Side-chain substitutions in a minibinder against Cetobacterium LolA

The binder covers a surface of LolA built mainly from beta strands and their connecting loops, with a small helical contribution. Hydrophobic target side chains, including phenylalanines, valines, an isoleucine and a leucine, lie alongside lysines and acidic residues. LolA, here from Cetobacterium, is the carrier protein that delivers lipoproteins to the bacterial outer membrane.

Target sequence: MIKKIAMFLLIGTSIFASPNRISDIKDIYSTVKETVYLNGEKKVKEYKIEYISPDYLRKEVISPNVNKGEIFQYENEKSLVYIPLFDEVSENNGEDVSNFLSIIKDLKNKDQNDKNFKDNYYLQKVKELKYKDTYRIKIKEYKKVDGYLLPIKMEIFESESKVADLDLKDTKVNSDLKRKELKK

Starting binder, 72 residues: MIEKVIQYLKSMRDNGIEASYVGVAKKMLSKLVKNDPKVTPEQREFLKEKIKSPFDIDTIEQIITVLESVLQ

Structure prediction before any mutation:
């Protein structure tokens, strides 16, 4: 008797491996390459991000060189920025850091509470996300990272115009990141 | 201080205008307008007006031009 039943069971077990849900992620480390499209020009930025559930996000700029070492940190509804050029820490509105955190929170909420999202995400059938009615995020590539399925290449559109590409590199999940204090 | 603010504004112009960078720039410009004796009263009023304006490319360029003239 051929082992077709055993092969079918192996396929079934792959489908049931979803205990690693994105809503259960405690922290994310990644190096991000962002290509920004502005006035017909491309600008490339590179930065590290550190997310710690539920409300911590830290961005440290790697490039361009003039911005290297700039730190943008959001925690508990407080945003701080350190600019090495001025050697100064200041409070900021944190809009871009707060938006990043809000997107992560939205994904985790959809994974818990949106059946259509949950049914399609782990099959990699979610090709687009909408955020604040004005942004569309096209998922170009998924990767399993430390057992978690993450989008690692994305295009961001504002209305019909592409405004950014995001490429995630060196991503780690649940690596026991520690919250950092940004002191003067 | 003026040189650092010019450098920062040029970076923002060249690499993209982001809200968090605009906030820092406005803070540093406000300190400069208040405290730098090289800034004339006419330049001070111009800079105060531009600090209240949305930071688009044209506004940033105008601020850089005025700040460079302060250094002359």
């Amino acid at each position: 008797m051929i082992k077709k039943i055993a092969m079918f069971l192996l396929i079934g077990t792959s489908i049931f491996a979803s205990p690693n849900r994105i809503s259960d992620i405690k922290d994310i480390y990644s190096t991000v390459k962002e290509t920004v499209y502005l006035n017909g020009e491309k600008k490339v930025k590179e930065y590290k991000i550190e997310y710690i559930s539920p409300d911590y996000l830290r961005k440290e700029v790697i490039s361009p060189n003039v911005n290297k070492g700039e730190i943008f940190q959001y925690e508990n509804e407080k945003s701080l920025v350190y600019i090495p050029l001025f050697d100064e820490v200041s409070e900021n509105n944190g809009e871009d850091v707060s938006n990043f955190l809000s997107i992560i929170k939205d994904l985790k909420n959809k994974d818990q509470n949106d059946k259509n999202f949950k049914d399609n995400y782990y099959l990699q059938k979610v090709k687009e996300l909408k955020y604040k009615d004005t942004y569309r995020i096209k998922i170009k590539e998924y990767k399993k990272v430390d057992g978690y399925l993450l989008p690692i290449k994305m295009e961001i559109f504002e209305s019909e115009s592409k405004v950014a590409d995001l490429d995630l590199k060196d991503t780690k999940v649940n690596s026991d990141l520690k919250r950092k204090e940004l002191k003067k | 201080m003026i040189e650092k603010v010019i450098q920062y504004l040029k970076s923002m112009r060249d690499n993209g205008i982001e809200a968090s960078y605009v906030g820092v720039a406005k803070k540093m410009l406000s300190k400069l307008v208040k405290n730098d004796p090289k800034v004339t009263p006419e330049q001070r009023e111009f800079l105060k007006e531009k600090i209240k304006s949305p930071f688009d490319i044209d506004t940033i360029e105008q601020i850089i031009t005025v700040l460079e003239s302060v250094l002359q």

All structures and outcomes described here come from computation, and no affinity has been measured. The starting binder meets the target through its first two helices and the loop between them. Each round applies one or more substitutions to the running best, which is initially the starting design.

Round 1 makes K27->I/Q72->S. Binder K27, in helix 2, forms a salt bridge with target E88 and rests against target S90, while Q72, at the binder's C terminus, has no lasting contact with LolA. The pair is predicted to diminish binding and is dropped. I27 only grazes S90, S72 stays out of the interface, and binder M1 picks up a contact with target F86. Loss of the salt bridge is the likeliest cause, although the two substitutions are not tested separately.

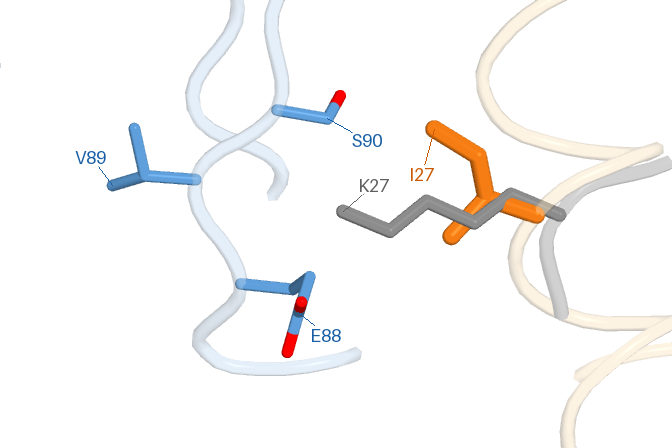
K27->I beside target E88, V89 and S90, with the old side chain in gray, the new one in orange and target residues in blue. In every panel, a dashed line is a polar contact in that particular model; only those that persist from model to model count as bonds in the text.

Round 2 tests K4->E in helix 1, where the lysine lies against target loop residues L85 and F86. This variant is expected to be a weaker binder than the starting design, which is retained. E4 keeps L85 but loses F86. Binder Q7 also shifts from target L85 to V66, and binder D14 loses a backbone hydrogen bond to target K43. Glutamate is shorter than lysine and may cover this hydrophobic loop less well.

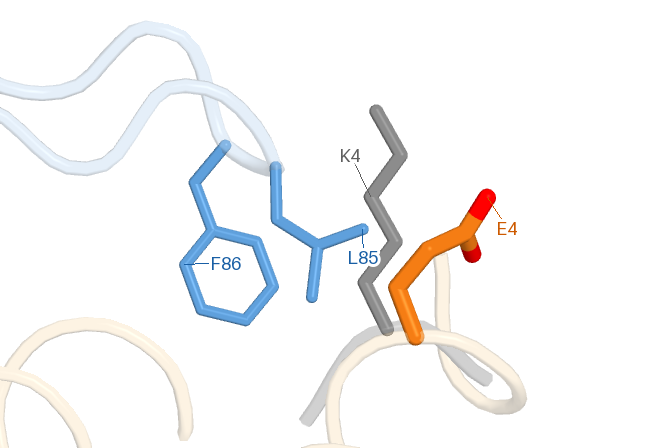
K4->E with target L85 and F86.

Round 3 combines V5->L/G16->V. Binder V5, in helix 1, contacts target F86, and G16, in the loop that follows, lightly brushes target L38. Together the substitutions are predicted to impair binding, so neither is kept. L5 still meets F86, and V16 makes no steady contact. These small differences do not explain the result. A branched valine may strain a loop that accommodates glycine, but the larger leucine could also be responsible.

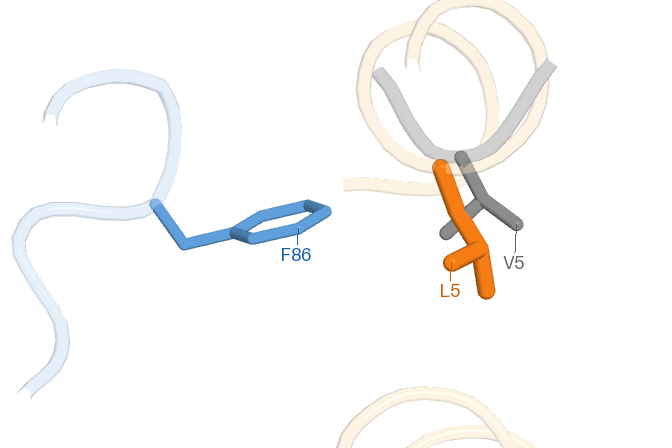
V5->L next to target F86.

Round 4 introduces N15->F at the end of helix 1, where the asparagine makes only glancing contact with target K43, K45, P64 and N67. The substitution is predicted to improve binding, and this design becomes the running best. F15 settles against target V36, K43, V44, K45 and P64. Elsewhere, binder K27 gains packing against target E88, and binder D14 gives up its backbone hydrogen bond to K43. The ring probably fills a site that asparagine leaves largely empty, lined by valines, proline and the hydrocarbon stems of the lysines.

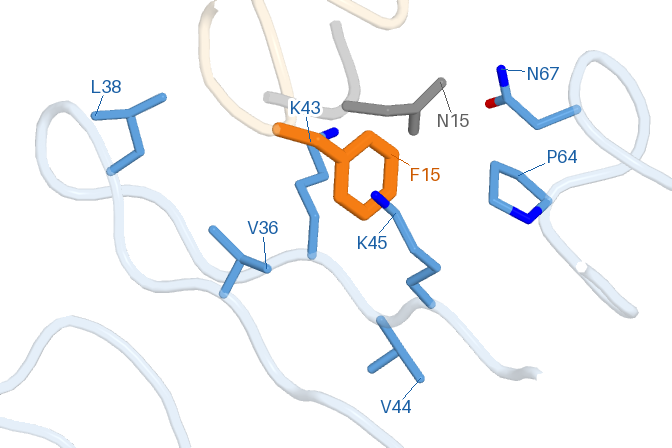
N15->F among target V36, K43, V44, K45 and P64.

Round 5 applies S11->N/V24->I to the design carrying F15. Binder S11, in helix 1, hydrogen bonds to target N67, and V24, in helix 2, sits against target I83 and F86. A weaker binder is expected, and the pair is set aside. N11 keeps the hydrogen bond and adds target V66, while I24 keeps both neighbors and adds target S90. No lost contact accounts for the decline. One or both larger side chains may crowd an already close fit.

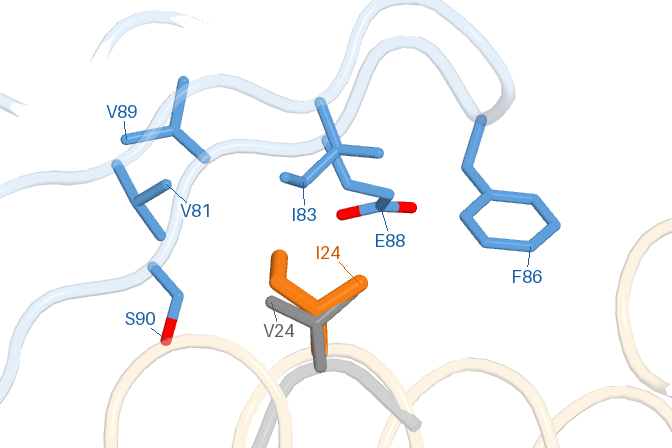
V24->I with nearby target residues, including I83, F86 and S90.

Round 6 makes F15->S/A19->S. Binder F15 occupies the site between target V36, K43 to K45 and P64, whereas A19, early in helix 2, just reaches target N92 and G94. The change is predicted to diminish binding, leaving the running best as it is. S15 merely skims target K43, K45 and N67, S19 remains peripheral, and binder S11 loses its hydrogen bond to N67. Removal of the ring is the probable cause, in keeping with round 4, though S19 may contribute.

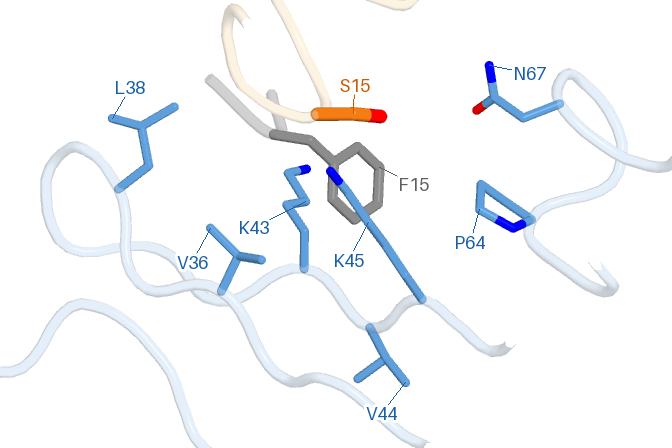
F15->S among target V36, K43, V44, K45, P64 and N67.

Round 7 tests F15->E/S20->E, replacing the same ring along with a helix 2 serine that lies against target F72 and N92. This design is expected to be a much weaker binder and is discarded. E15 makes only marginal contact with target K43, P64 and V66. E20 keeps F72 and forms a salt bridge with target K59, but binder S11 loses its bond to target N67, and binder K27 loses both its salt bridge and its packing with target E88. Losses on both helices suggest that the binder shifts as a whole. The lysines around position 15 apparently do not make glutamate a substitute for the ring, although the share of each substitution is unknown.

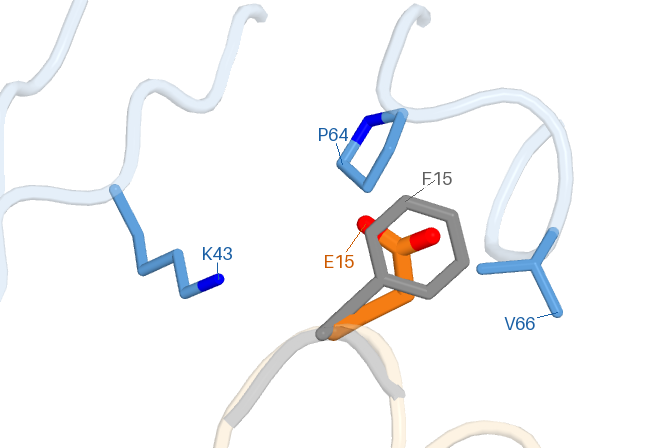
F15->E near target K43, P64 and V66, with the old binder laid onto the new pose.

Round 8 makes S20->N alone, again replacing the serine beside target F72 and N92. Predicted binding is essentially unchanged, and the running best keeps S20. N20 contacts target F72 and V81 and hydrogen bonds to N92. The position seems to have room for a somewhat larger neutral polar group, without clear benefit from the added contacts.

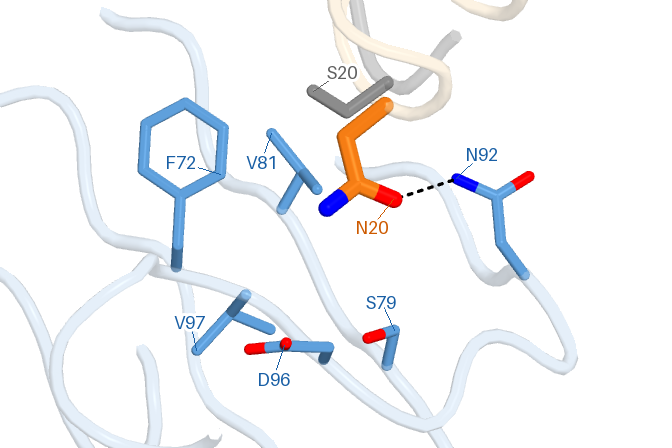
S20->N with surrounding target residues, including F72, V81 and N92.

Round 9 tries K4->R, at the lysine that lies across target L85 and F86. The variant is expected to bind about as well as the running best and is not adopted. R4 preserves both contacts, plausibly because arginine also offers a long stem ending in a positive charge.

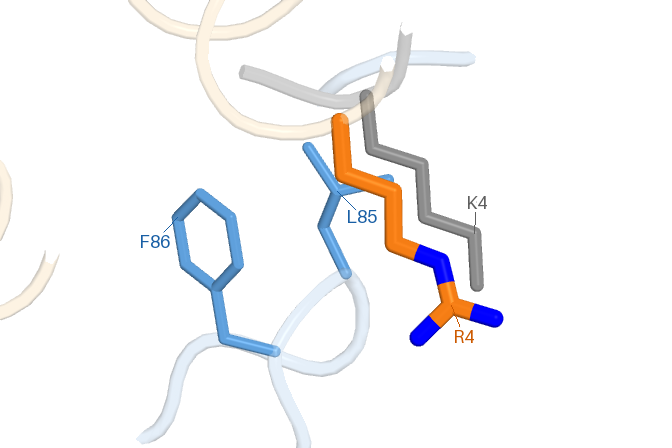
K4->R with target L85 and F86.

Round 10 introduces V24->L, where the binder valine meets target I83 and F86. The substitution is predicted to impair binding, so V24 stays. L24 retains I83 and reaches target E88 and S90, but it loses F86, and binder K27 no longer lies closely against E88. Together with the isoleucine variant in round 5, this suggests that the site suits a compact hydrophobic residue and that extra bulk disturbs the fit.

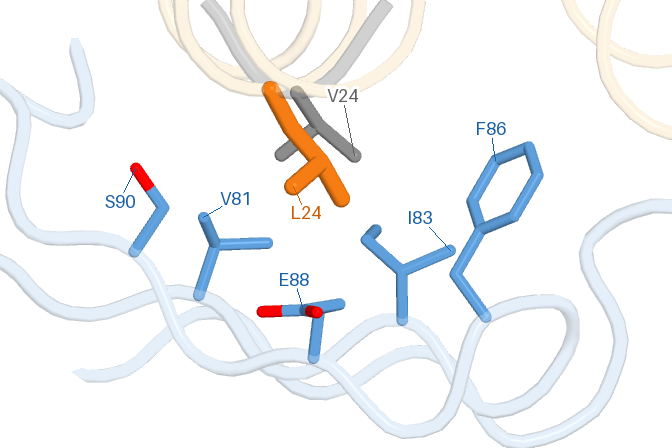
V24->L among target V81, I83, F86, E88 and S90.

Round 11 tests R13->K in helix 1, at an arginine that only brushes target L38. No appreciable change in binding is predicted, and R13 is retained. K13 is just as peripheral. The salt bridge between binder E18 and target K45 disappears in this model, which hints that it contributes little.

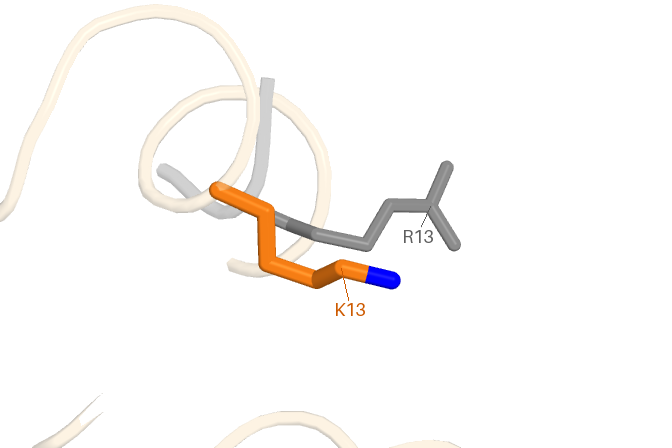
R13->K, with no target residue close enough to be drawn.

Round 12 makes K31->R in helix 2, where the lysine forms a salt bridge with target E88. The design is expected to be an equally good binder, or nearly so, and K31 remains. R31 makes the same bridge, so either positive side chain appears to serve.

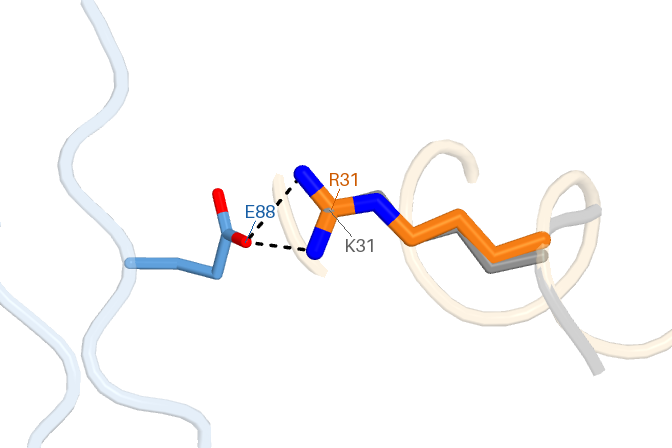
K31->R beside target E88.

Round 13 tries A19->T, at the alanine on the fringe of target N92 and G94. Predicted binding stays about level, and the substitution is not carried forward. T19 grazes target N93 and G94, probably too lightly for the added hydroxyl and methyl groups to matter.

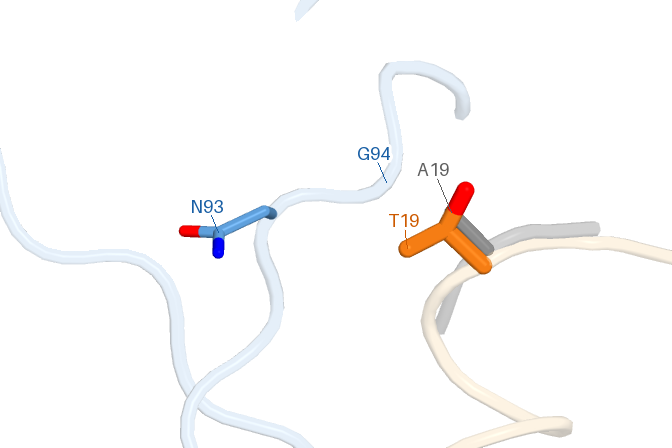
A19->T near target N93 and G94.

Round 14 introduces K4->M, once more replacing the lysine against target L85 and F86. Methionine is predicted to diminish binding, and the lysine is kept. Like glutamate in round 2, M4 touches L85 but loses F86. Hydrophobicity alone therefore seems insufficient. Lysine and arginine may be favored for their reach, their positive charge or both, although no salt bridge is seen at this position.

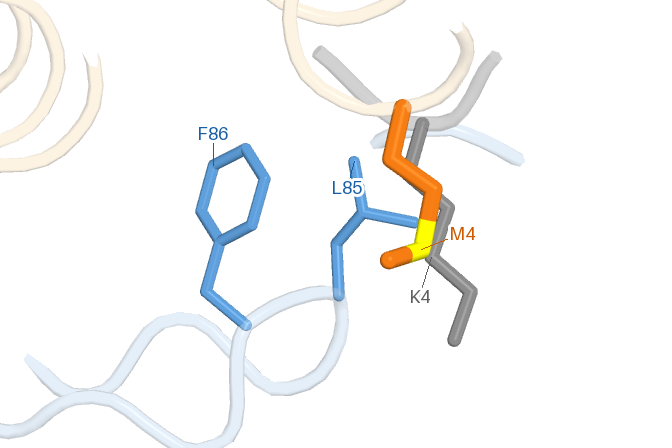
K4->M with target L85 and F86.

Round 15 combines Y8->F/E18->K. Binder Y8, in helix 1, rests on target I83, L85 and F86. Binder E18, in the loop, forms a salt bridge with target K45 but also lies near the like charge of target D96. The pair is predicted to boost binding and enters the running best. F8 keeps the tyrosine's hydrophobic partners. K18 leaves K45 and D96 and lies against target F72, albeit near the positive target K59, while binder S20 moves from F72 to target V81. Removing a hydroxyl from a nonpolar patch may help, as may the new lysine packing or relief of repulsion from D96, but neither substitution can be credited alone.

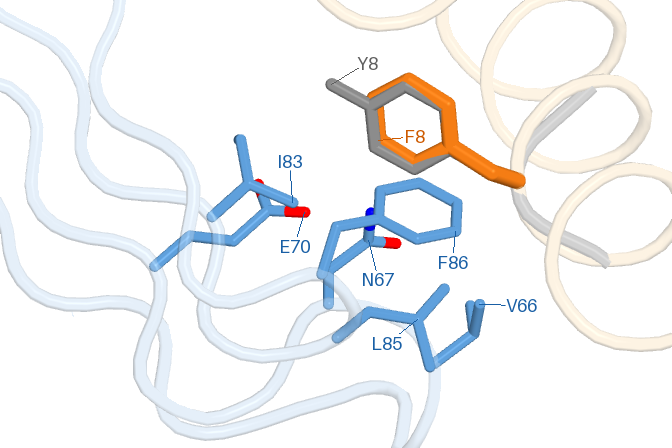
Y8->F with nearby target residues, including I83, L85 and F86.

The best design overall is that of round 15, carrying Y8->F/N15->F/E18->K relative to the start. It is expected to be a much stronger binder than the starting design, and its interface is modelled with confidence.

Final binder: MIEKVIQFLKSMRDFGIKASYVGVAKKMLSKLVKNDPKVTPEQREFLKEKIKSPFDIDTIEQIITVLESVLQ

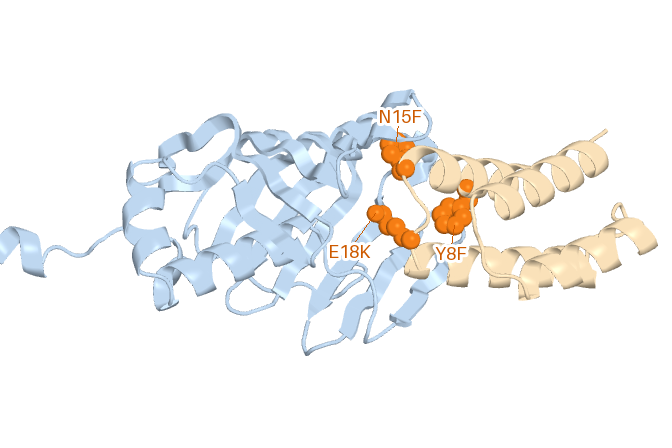
The final complex, with LolA in pale blue, the binder in pale orange and the substituted side chains F8, F15 and K18 as orange spheres.

The predictions favor a binder that covers two hydrophobic areas of LolA. The site formed by target V36, K43 to K45 and P64 prefers phenylalanine at binder position 15, the only substitution shown to help on its own. The patch at target I83, L85 and F86 is covered by binder K4, V5, F8, V24 and M28. Here the favored designs have a long, positive side chain at position 4, an aromatic ring at 8 and a compact valine at 24.

Around these areas, the favored designs keep positive residues at binder positions 27 and 31 facing target E88, a serine at 11 bonded to target N67, and the untested Y21 bonded to target E70. Position 20 accepts a small neutral polar residue, and in the final model its serine hydrogen bonds to target E95 and D96. Lysine at 18 is supported only in combination with F8, while positions 13 and 19 tolerate the modest changes tried singly. The predictions argue against small polar or acidic residues at 15, glutamate or methionine at 4, added bulk at 24 and, less certainly, removal of the charge at 27.